A surface that mixes exposed hydrocarbon with negative charge asks two things of a binder: cover the nonpolar groups, and give any carboxylate that loses its water a new partner. This site on a bacterial macro domain-containing protein has that mixture, with a loop bearing leucine, proline and phenylalanine beside a helix that displays two glutamates.

The target sequence is: MAVEVRKHLPLFLTDSDMVVIPVHVTNQRKSWDRYPINEAKLEYPLAYCHYRRLQDANLTEAGEPVLSIGIESKVICWLPLARDVRRHYKMHWLIRGLRRMNELGLHKKYSIAFPAIGVYEEDKIDPVIVYKSVKKYLGNGAFPVEFFIDF

The starting binder, a 125-residue nanobody, is: QVQLVESGGGSVQAGGSLRLSCAASGNTSSLAHIGWFRQGPGKEREGVASIYKISNRLYYTDSVKGRFTISQDNAKNTIYLQMNSLKPEDTAMYFCAGVARSGSGNSYRGLEWYWGRGTQVTVSS

Structure prediction before any mutation:
Amino acid sequence: MAVEVRKHLPLFLTDSDMVVIPVHVTNQRKSWDRYPINEAKLEYPLAYCHYRRLQDANLTEAGEPVLSIGIESKVICWLPLARDVRRHYKMHWLIRGLRRMNELGLHKKYSIAFPAIGVYEEDKIDPVIVYKSVKKYLGNGAFPVEFFIDF
Amino acid sequence: QVQLVESGGGSVQAGGSLRLSCAASGNTSSLAHIGWFRQGPGKEREGVASIYKISNRLYYTDSVKGRFTISQDNAKNTIYLQMNSLKPEDTAMYFCAGVARSGSGNSYRGLEWYWGRGTQVTVSS
């Protein structure tokens, strides 16, 4: 299936089964104020609590996806891209995360909504490279991948 | 079951200002996302500015940043688009649009779009 660019719709109003959310390894309040993490907390509070408990138990790792079950059959895929909120997201953790998602066959089991990572200055990641990487690792699955570039 | 009615369009000279209004009625509490789209002559319809209601996050397309401001008056179920420093390329039919979550299915597979009829904005040099 192709990677489809999605415009004019907020990430969490997607029809996709899975929503990917960039996050941090450590549990910090400022992390949860950052877009799109702040909206994930508001939309899926139980998934937020699940990931927070894993952070507190030191069971999260940069570049390793974590799945939480959301309401109404949605799956939240937390993707840790930096250790803490004071650090920029790292491209090598994104690539590791995408490869792990591919190895786990998530693109063959779920339709996936992927946020536009790199559009904010604090991300320090080139969004064109993000798109190409998503296409490389997730674009050959059984379901479409929505790449959200604006809302 | 949401109705959107735009008003405030018109003709102005370049550099001028207009304020568009969109009055929402019906089941307005179901609206998750609301904003403005526009379609200029010979162009595809594009998003201009919008509000994601759960977080109040605002969106603006690059060509209007710093010139247009979206706002809301929840007591009146109305959103506004203040358009300053208007340019001829802002000439378009402006549509109010909203997305509601349906009560008939999964929240993310039951989305309903609502559109107003549009209001014309013409900016002359």
């Amino acid at each position: 299936m192709a990677v489809e660019v999605r415009k004019h719709l907020p990430l969490f109003l997607t029809d996709s089964d899975m929503v990917v959310i960039p996050v941090h390894v450590t549990n910090q309040r400022k992390s949860w104020d950052r877009y799109p993490i702040n909206e994930a907390k508001l939309e899926y509070p139980l998934a937020y609590c699940h990931y927070r408990r894993l952070q507190d138990a030191n069971l999260t790792e940069a570049g390793e996806p974590v799945l939480s079950i959301g309401i109404e059959s949605k799956v939240i895929c937390w993707l840790p891209l930096a250790r803490d909120v004071r650090r920029h997201y790292k491209m090598h953790w994104l690539i590791r995360g995408l490869r792990r998602m591919n190895e786990l066959g998530l693109h063959k089991k779920y339709s996936i909504a992927f946020p536009a990572i790199g559009v904010y200055e604090e991300d320090k990641i080139d969004p064109v490279i993000v798109y190409k990487s998503v296409k490389k690792y997730l674009g050959n699955g059984a379901f479409p991948v929505e790449f959200f570039i604006d809302f | 079951q949401v109705q959107l009615v735009e008003s405030g369009g018109g003709s102005v000279q370049a550099g001028g200002s207009l304020r568009l209004s969109c009055a929402a009625s019906g089941n307005t509490s179901s609206l998750a996302h609301i904003g403005w789209f526009r379609q200029g002559p010979g162009k595809e319809r594009e998003g201009v500015a919008s509000i994601y209601k759960i977080s109040n996050r605002l969106y603006y397309t690059d060509s209007v940043k710093g010139r247009f401001t979206i706002s809301q008056d929840n007591a009146k179920n109305t959103i506004y688009l203040q358009m300053n420093s208007l340019k001829p390329e802002d000439t378009a039919m402006y549509f109010c649009a909203g997305v509601a979550r349906s009560g008939s299915g999964n929240s993310y597979r039951g989305l309903e779009w609502y559109w107003g009829r549009g209001t014309q904005v013409t900016v002359s040099s």

Numbering runs sequentially along each chain rather than by an antibody scheme. All structures here are computational predictions, and each outcome is calculated from the modelled interface rather than measured.

At the start, the binder's CDR1 lies against target P10, L13 and F151, while CDR2 reaches the target's helical E39, L42 and E43. CDR3 also meets target L13 and E43. Each design makes two swaps in the current lead, the best binder so far, and is compared with it.

The first design combines H33F in CDR1 with S102R in CDR3 and is predicted to strengthen binding. The histidine rests on target P10 and F151, and phenylalanine keeps both while adding L9 and L13. Position 102 has no consistent contact before or after, so a better nonpolar fit at 33 is the likelier cause, though it is not tested alone. This design becomes the current lead.

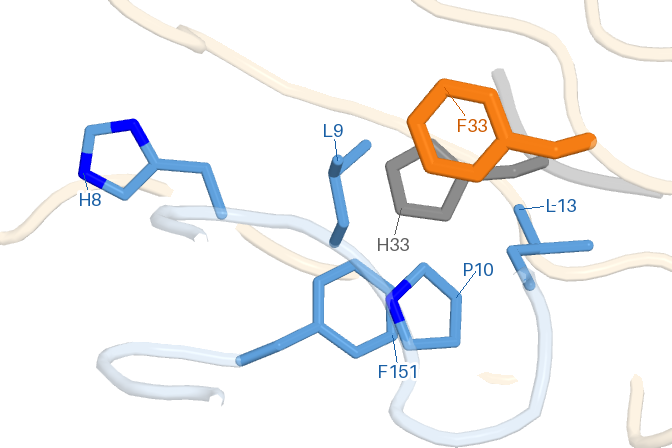
H33F beside target H8, L9, P10, L13 and F151, with the old side chain gray, the new one orange and target residues blue. Throughout, dashed lines are the polar contacts of just the one model drawn; the text goes by what most predictions agree on, which may be fewer bonds.

Pairing S55G in CDR2 with V99A in CDR3 is computed to be strongly unfavorable. In the lead, S55 hydrogen-bonds to target E39 and V99 touches target L13. The swaps remove a hydroxyl and trim a nonpolar side chain. Either loss could matter, but the variant has no reliable bound arrangement to inspect.

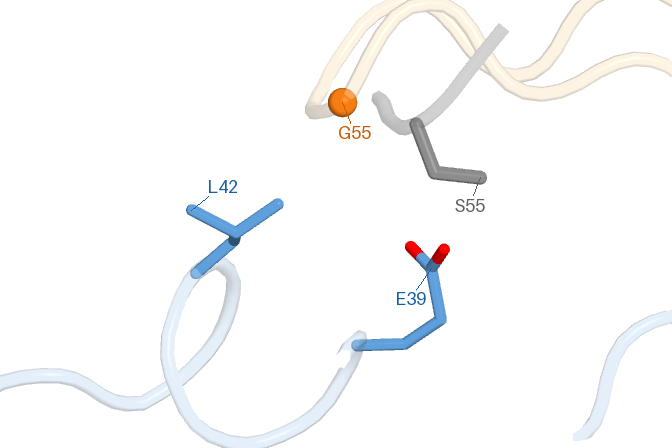
S55G with target E39 and L42.

The CDR2 swaps R57D and Y59F are predicted to weaken binding greatly. Binder R57 forms a salt bridge with target E39 and a hydrogen bond to the backbone of target F151, while binder Y59 hydrogen-bonds to target H8. The new placement is uncertain, but an aspartate near E39 would plausibly turn attraction into repulsion.

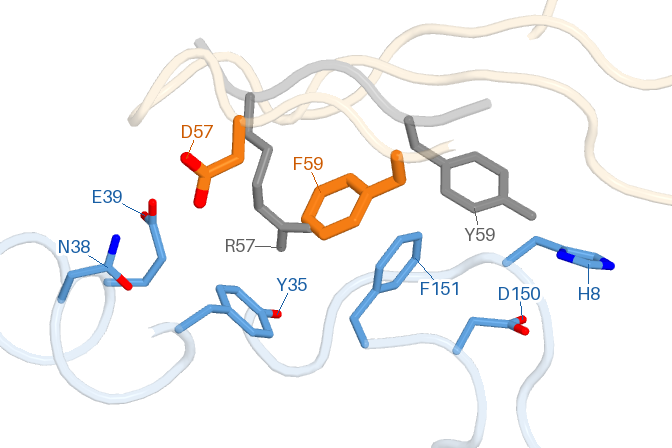
R57D and Y59F among target H8, Y35, E39, D150 and F151.

At the same positions, R57Y with Y59K is also computed to be highly unfavorable. Tyrosine cannot reproduce the salt bridge, and lysine lacks the ring that lies against target H8, D150 and F151. With no trustworthy model of this complex, both explanations remain inferences.

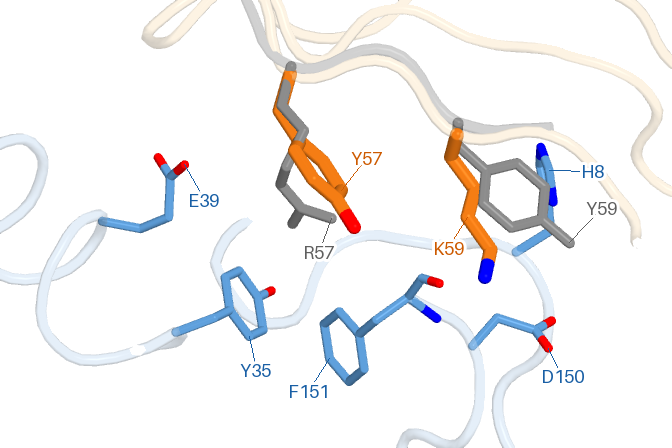
R57Y and Y59K among target H8, Y35, E39, D150 and F151.

A32V in CDR1 and S55D in CDR2 are predicted to weaken binding sharply. Binder A32 only grazes target L13, and the variant cannot be placed well enough to tell whether valine fits. S55D replaces a hydrogen-bond donor to target E39 with a like charge, a probable liability.

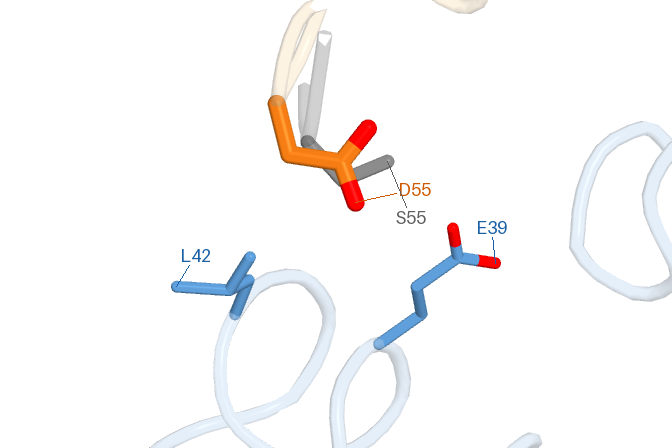
S55D near target E39 and L42, with the variant overlaid on the lead's pose.

F33L together with I54T in CDR2 is computed to be unfavorable. Leucine retains target P10 and F151 but loses L9 and L13, suggesting that it covers this patch less well than a ring. Threonine stays against target L42 and E43 and even adds a hydrogen bond to E43. An extra polar bond need not repay lost nonpolar contact.

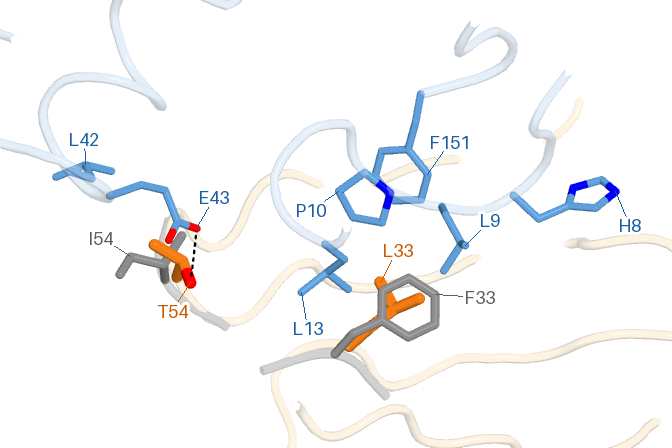
F33L and I54T with target L9, P10, L13, L42, E43 and F151.

In CDR3, R101D with L111I is predicted to weaken binding greatly. The lead's R101 pairs with target E43 and hydrogen-bonds to the backbone of target F12, while its L111 lies along target L13, T14 and D15. No dependable complex emerges. Charge reversal beside E43 is the obvious suspect, although isoleucine's different branching may contribute.

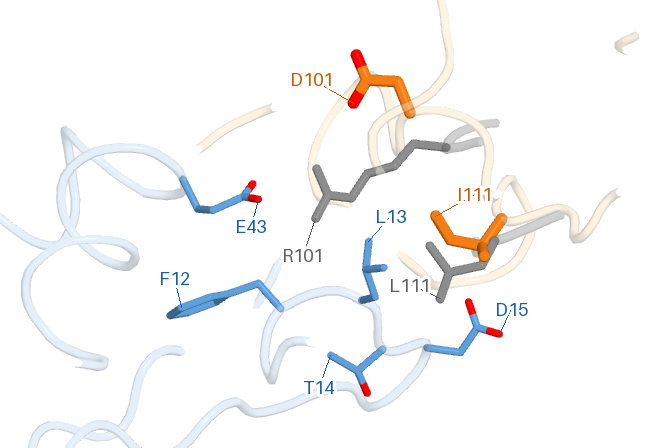
R101D and L111I overlaid on the lead's pose, with target F12, L13, T14, D15 and E43.

The design carrying I54F and Y59F is computed to be unfavorable. Binder F54 still meets target L42 and E43, while binder F59 exchanges target H8 and D150 for P10 and Y35. The nanobody shifts, and its R57 loses the salt bridge to target E39, perhaps to accommodate the larger residue at 54.

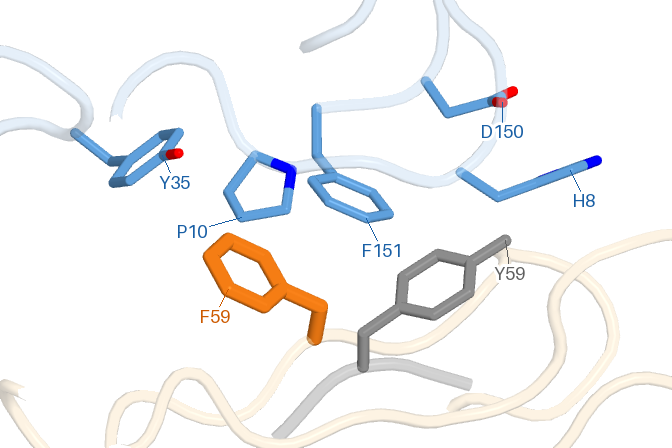
Y59F with target H8, P10, Y35, D150 and F151.

T28V in CDR1 and G103R in CDR3 leave predicted binding essentially unchanged. Neither position engages the target consistently, before or after. A few contacts come and go elsewhere with no evident net benefit, and the swaps are not kept.

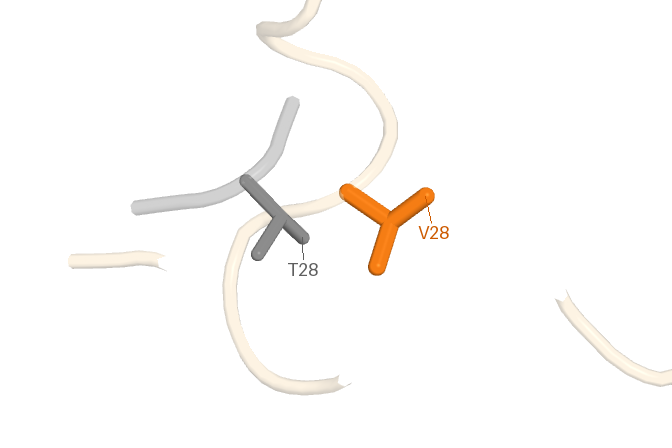
T28V, with no target residue near enough to be drawn.

Combining R57L with Y59F is predicted to strengthen binding. Leucine keeps contact with target Y35 but gives up the salt bridge and backbone hydrogen bond. Phenylalanine stays on target D150 and F151 and releases H8, which binder F37 now touches. Exposed polar bonds compete with water and may be worth little here, though the contacts do not fully explain the gain. This becomes the current lead, carrying F33, L57, F59 and R102.

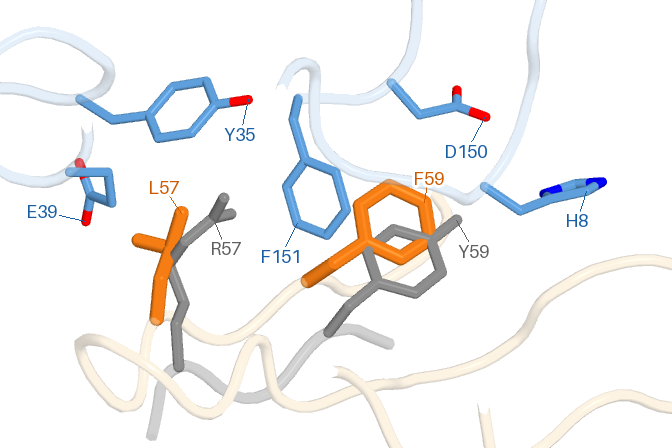
R57L and Y59F among target H8, Y35, E39, D150 and F151.

The CDR3 pair R101K and Y108I is computed to be strongly unfavorable. Lysine preserves the salt bridge to target E43 but loses contact with L13. Binder Y108 lies across target L13, T14 and D15 and hydrogen-bonds to the F12 backbone, whereas isoleucine hardly reaches them. Keeping the charge is evidently not enough to protect this design.

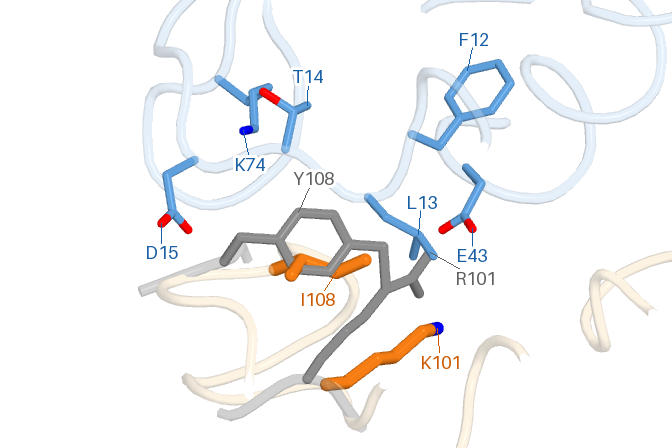
R101K and Y108I with target F12, L13, T14, D15, E43 and K74.

S50I in CDR2 with L111W is predicted to weaken binding severely. Isoleucine gains target P10, and tryptophan adds target F12 and hydrogen bonds to the backbone of L13 and T14. However, binder F33 loses target L9 and F151, and binder F37 leaves target H8. The added bulk may win local contacts by disturbing a better fit nearby.

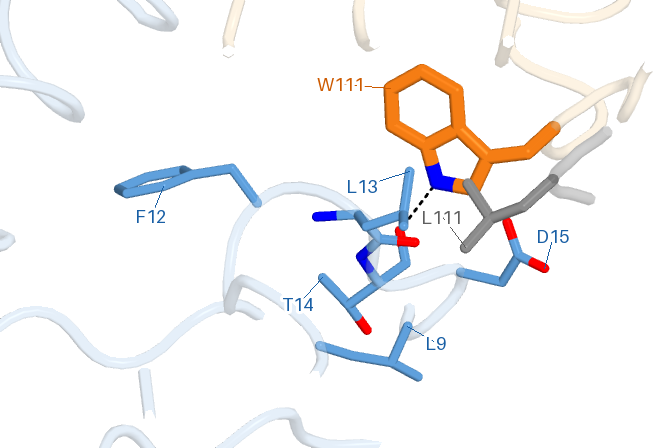
L111W with target L9, F12, L13, T14 and D15.

Introducing F33W and L57K is computed to be unfavorable. Tryptophan holds target L9, P10 and L13 but loses F151, while lysine touches target Y35 as leucine does. The larger ring may be a poorer match for the patch, although the two effects are not separated.

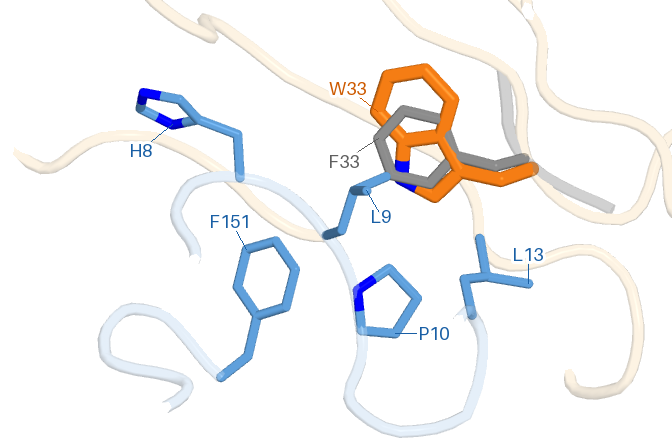
F33W with target H8, L9, P10, L13 and F151.

Y52P and L58F, both in CDR2, are predicted to weaken binding greatly. Binder Y52 spans both kinds of surface, touching target P10, F12 and E39 and hydrogen-bonding to E43, whereas binder L58 has no regular partner. Proline removes the aromatic ring and hydroxyl and may distort the loop, but the resulting geometry is unresolved.

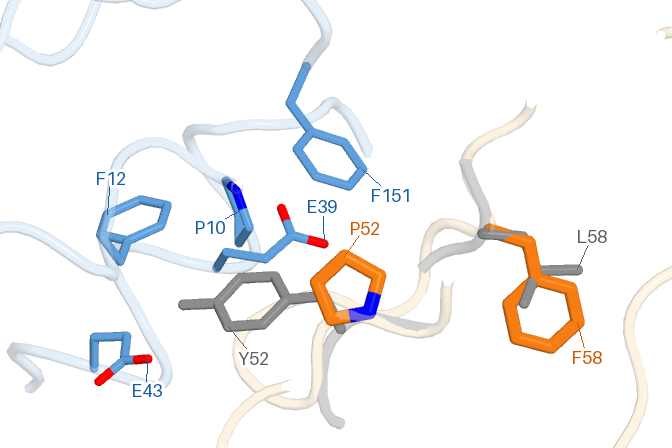
Y52P and L58F overlaid on the lead's pose, with target P10, F12, E39, E43 and F151.

Y52D with L57Y is likewise computed to be very unfavorable. Aspartate would strip the cover from target P10 and F12 and bring negative charge toward two glutamates. Without a credible bound model, it is unclear whether the new tyrosine keeps leucine's contact with target Y35.

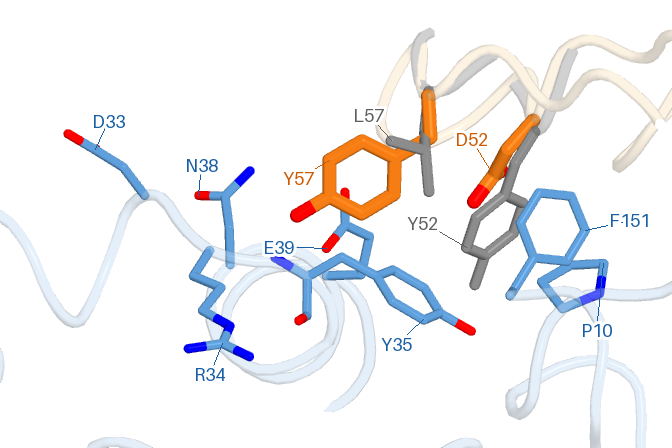
Y52D and L57Y overlaid on the lead's pose, near target P10, Y35, E39 and F151.

Together, F59T and the CDR3 swap G110R are predicted to weaken binding sharply. Threonine keeps target F151 but loses D150. Position 110 retains its backbone hydrogen bond to target D15, yet nearby binder Y108 loses its hold on target F12 and T14. Both the missing ring and the loss of glycine's flexibility could contribute.

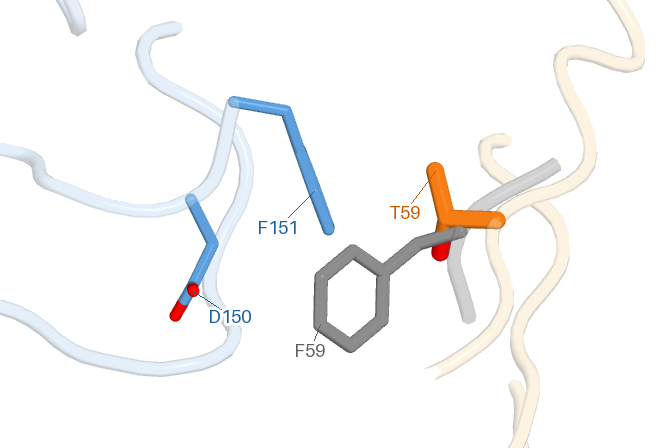
F59T with target D150 and F151.

Y52H paired with Y108L is computed to be strongly unfavorable. Histidine is shorter than tyrosine and may fail to span target P10 and E43, while leucine has no hydroxyl to offer the backbone of target F12. The variant's placement is too uncertain to confirm either idea.

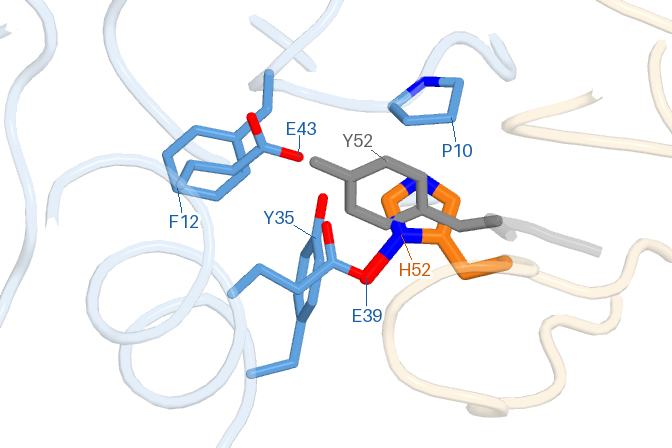
Y52H with target P10, F12, Y35, E39 and E43.

L57K with Y108S is predicted to strengthen binding. Lysine only brushes target Y35 and E39, and serine gives up the tyrosine's contacts for a glancing approach to target D15. Elsewhere, binder S50 gains target H8. These contacts do not explain the improvement, though a positive charge near E39 may help. Since L57K also appears in an unfavorable design, it cannot be assumed to help by itself. Both swaps are kept.

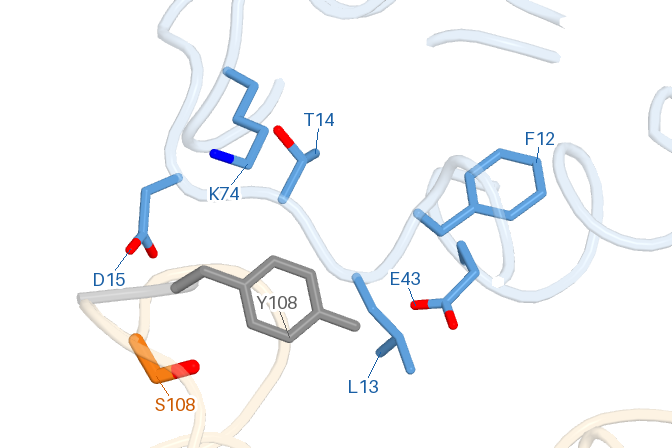
Y108S with target F12, L13, T14, D15, E43 and K74.

This design is the best overall, with a confidently modelled interface and much stronger predicted binding than the start. Its net changes are H33F, R57K, Y59F, S102R and Y108S.

Its sequence is: QVQLVESGGGSVQAGGSLRLSCAASGNTSSLAFIGWFRQGPGKEREGVASIYKISNKLFYTDSVKGRFTISQDNAKNTIYLQMNSLKPEDTAMYFCAGVARRGSGNSSRGLEWYWGRGTQVTVSS

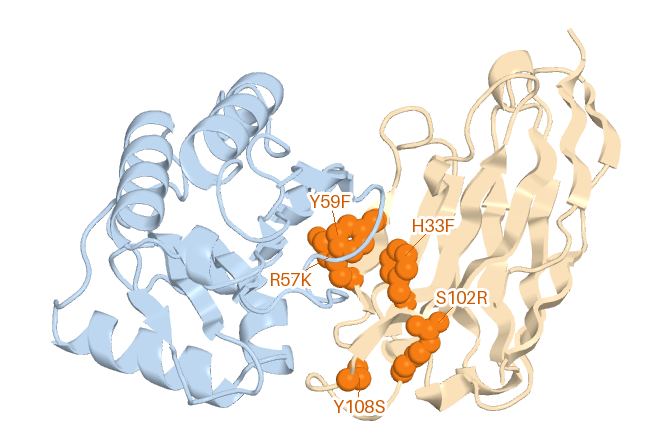
The whole final complex, with the target pale blue, the binder pale orange and side chains that differ from the start as orange spheres.

The predictions favor a binder that covers the target's nonpolar loop with side chains of the right size. Phenylalanine at binder position 33 spans target L9, P10, L13 and F151, more than histidine, leucine or tryptophan manages, and binder V99 and L111 add cover on L13. Tyrosine at binder position 52 links the loop to the acidic helix, and every design replacing it fares far worse, though always with a second swap. An aromatic ring at binder position 59 appears to suit target F151.

Along the helix, the predictions favor binder I54 against target L42, the hydroxyl of binder S55 toward target E39, and binder R101 opposite target E43. Binder positions 57 and 108 allow some freedom, since the best design has neither the salt bridge at the first nor a ring at the second. The changes to avoid, as far as paired swaps can show, are acidic residues at binder positions 52, 55, 57 and 101, and added bulk that displaces existing contacts.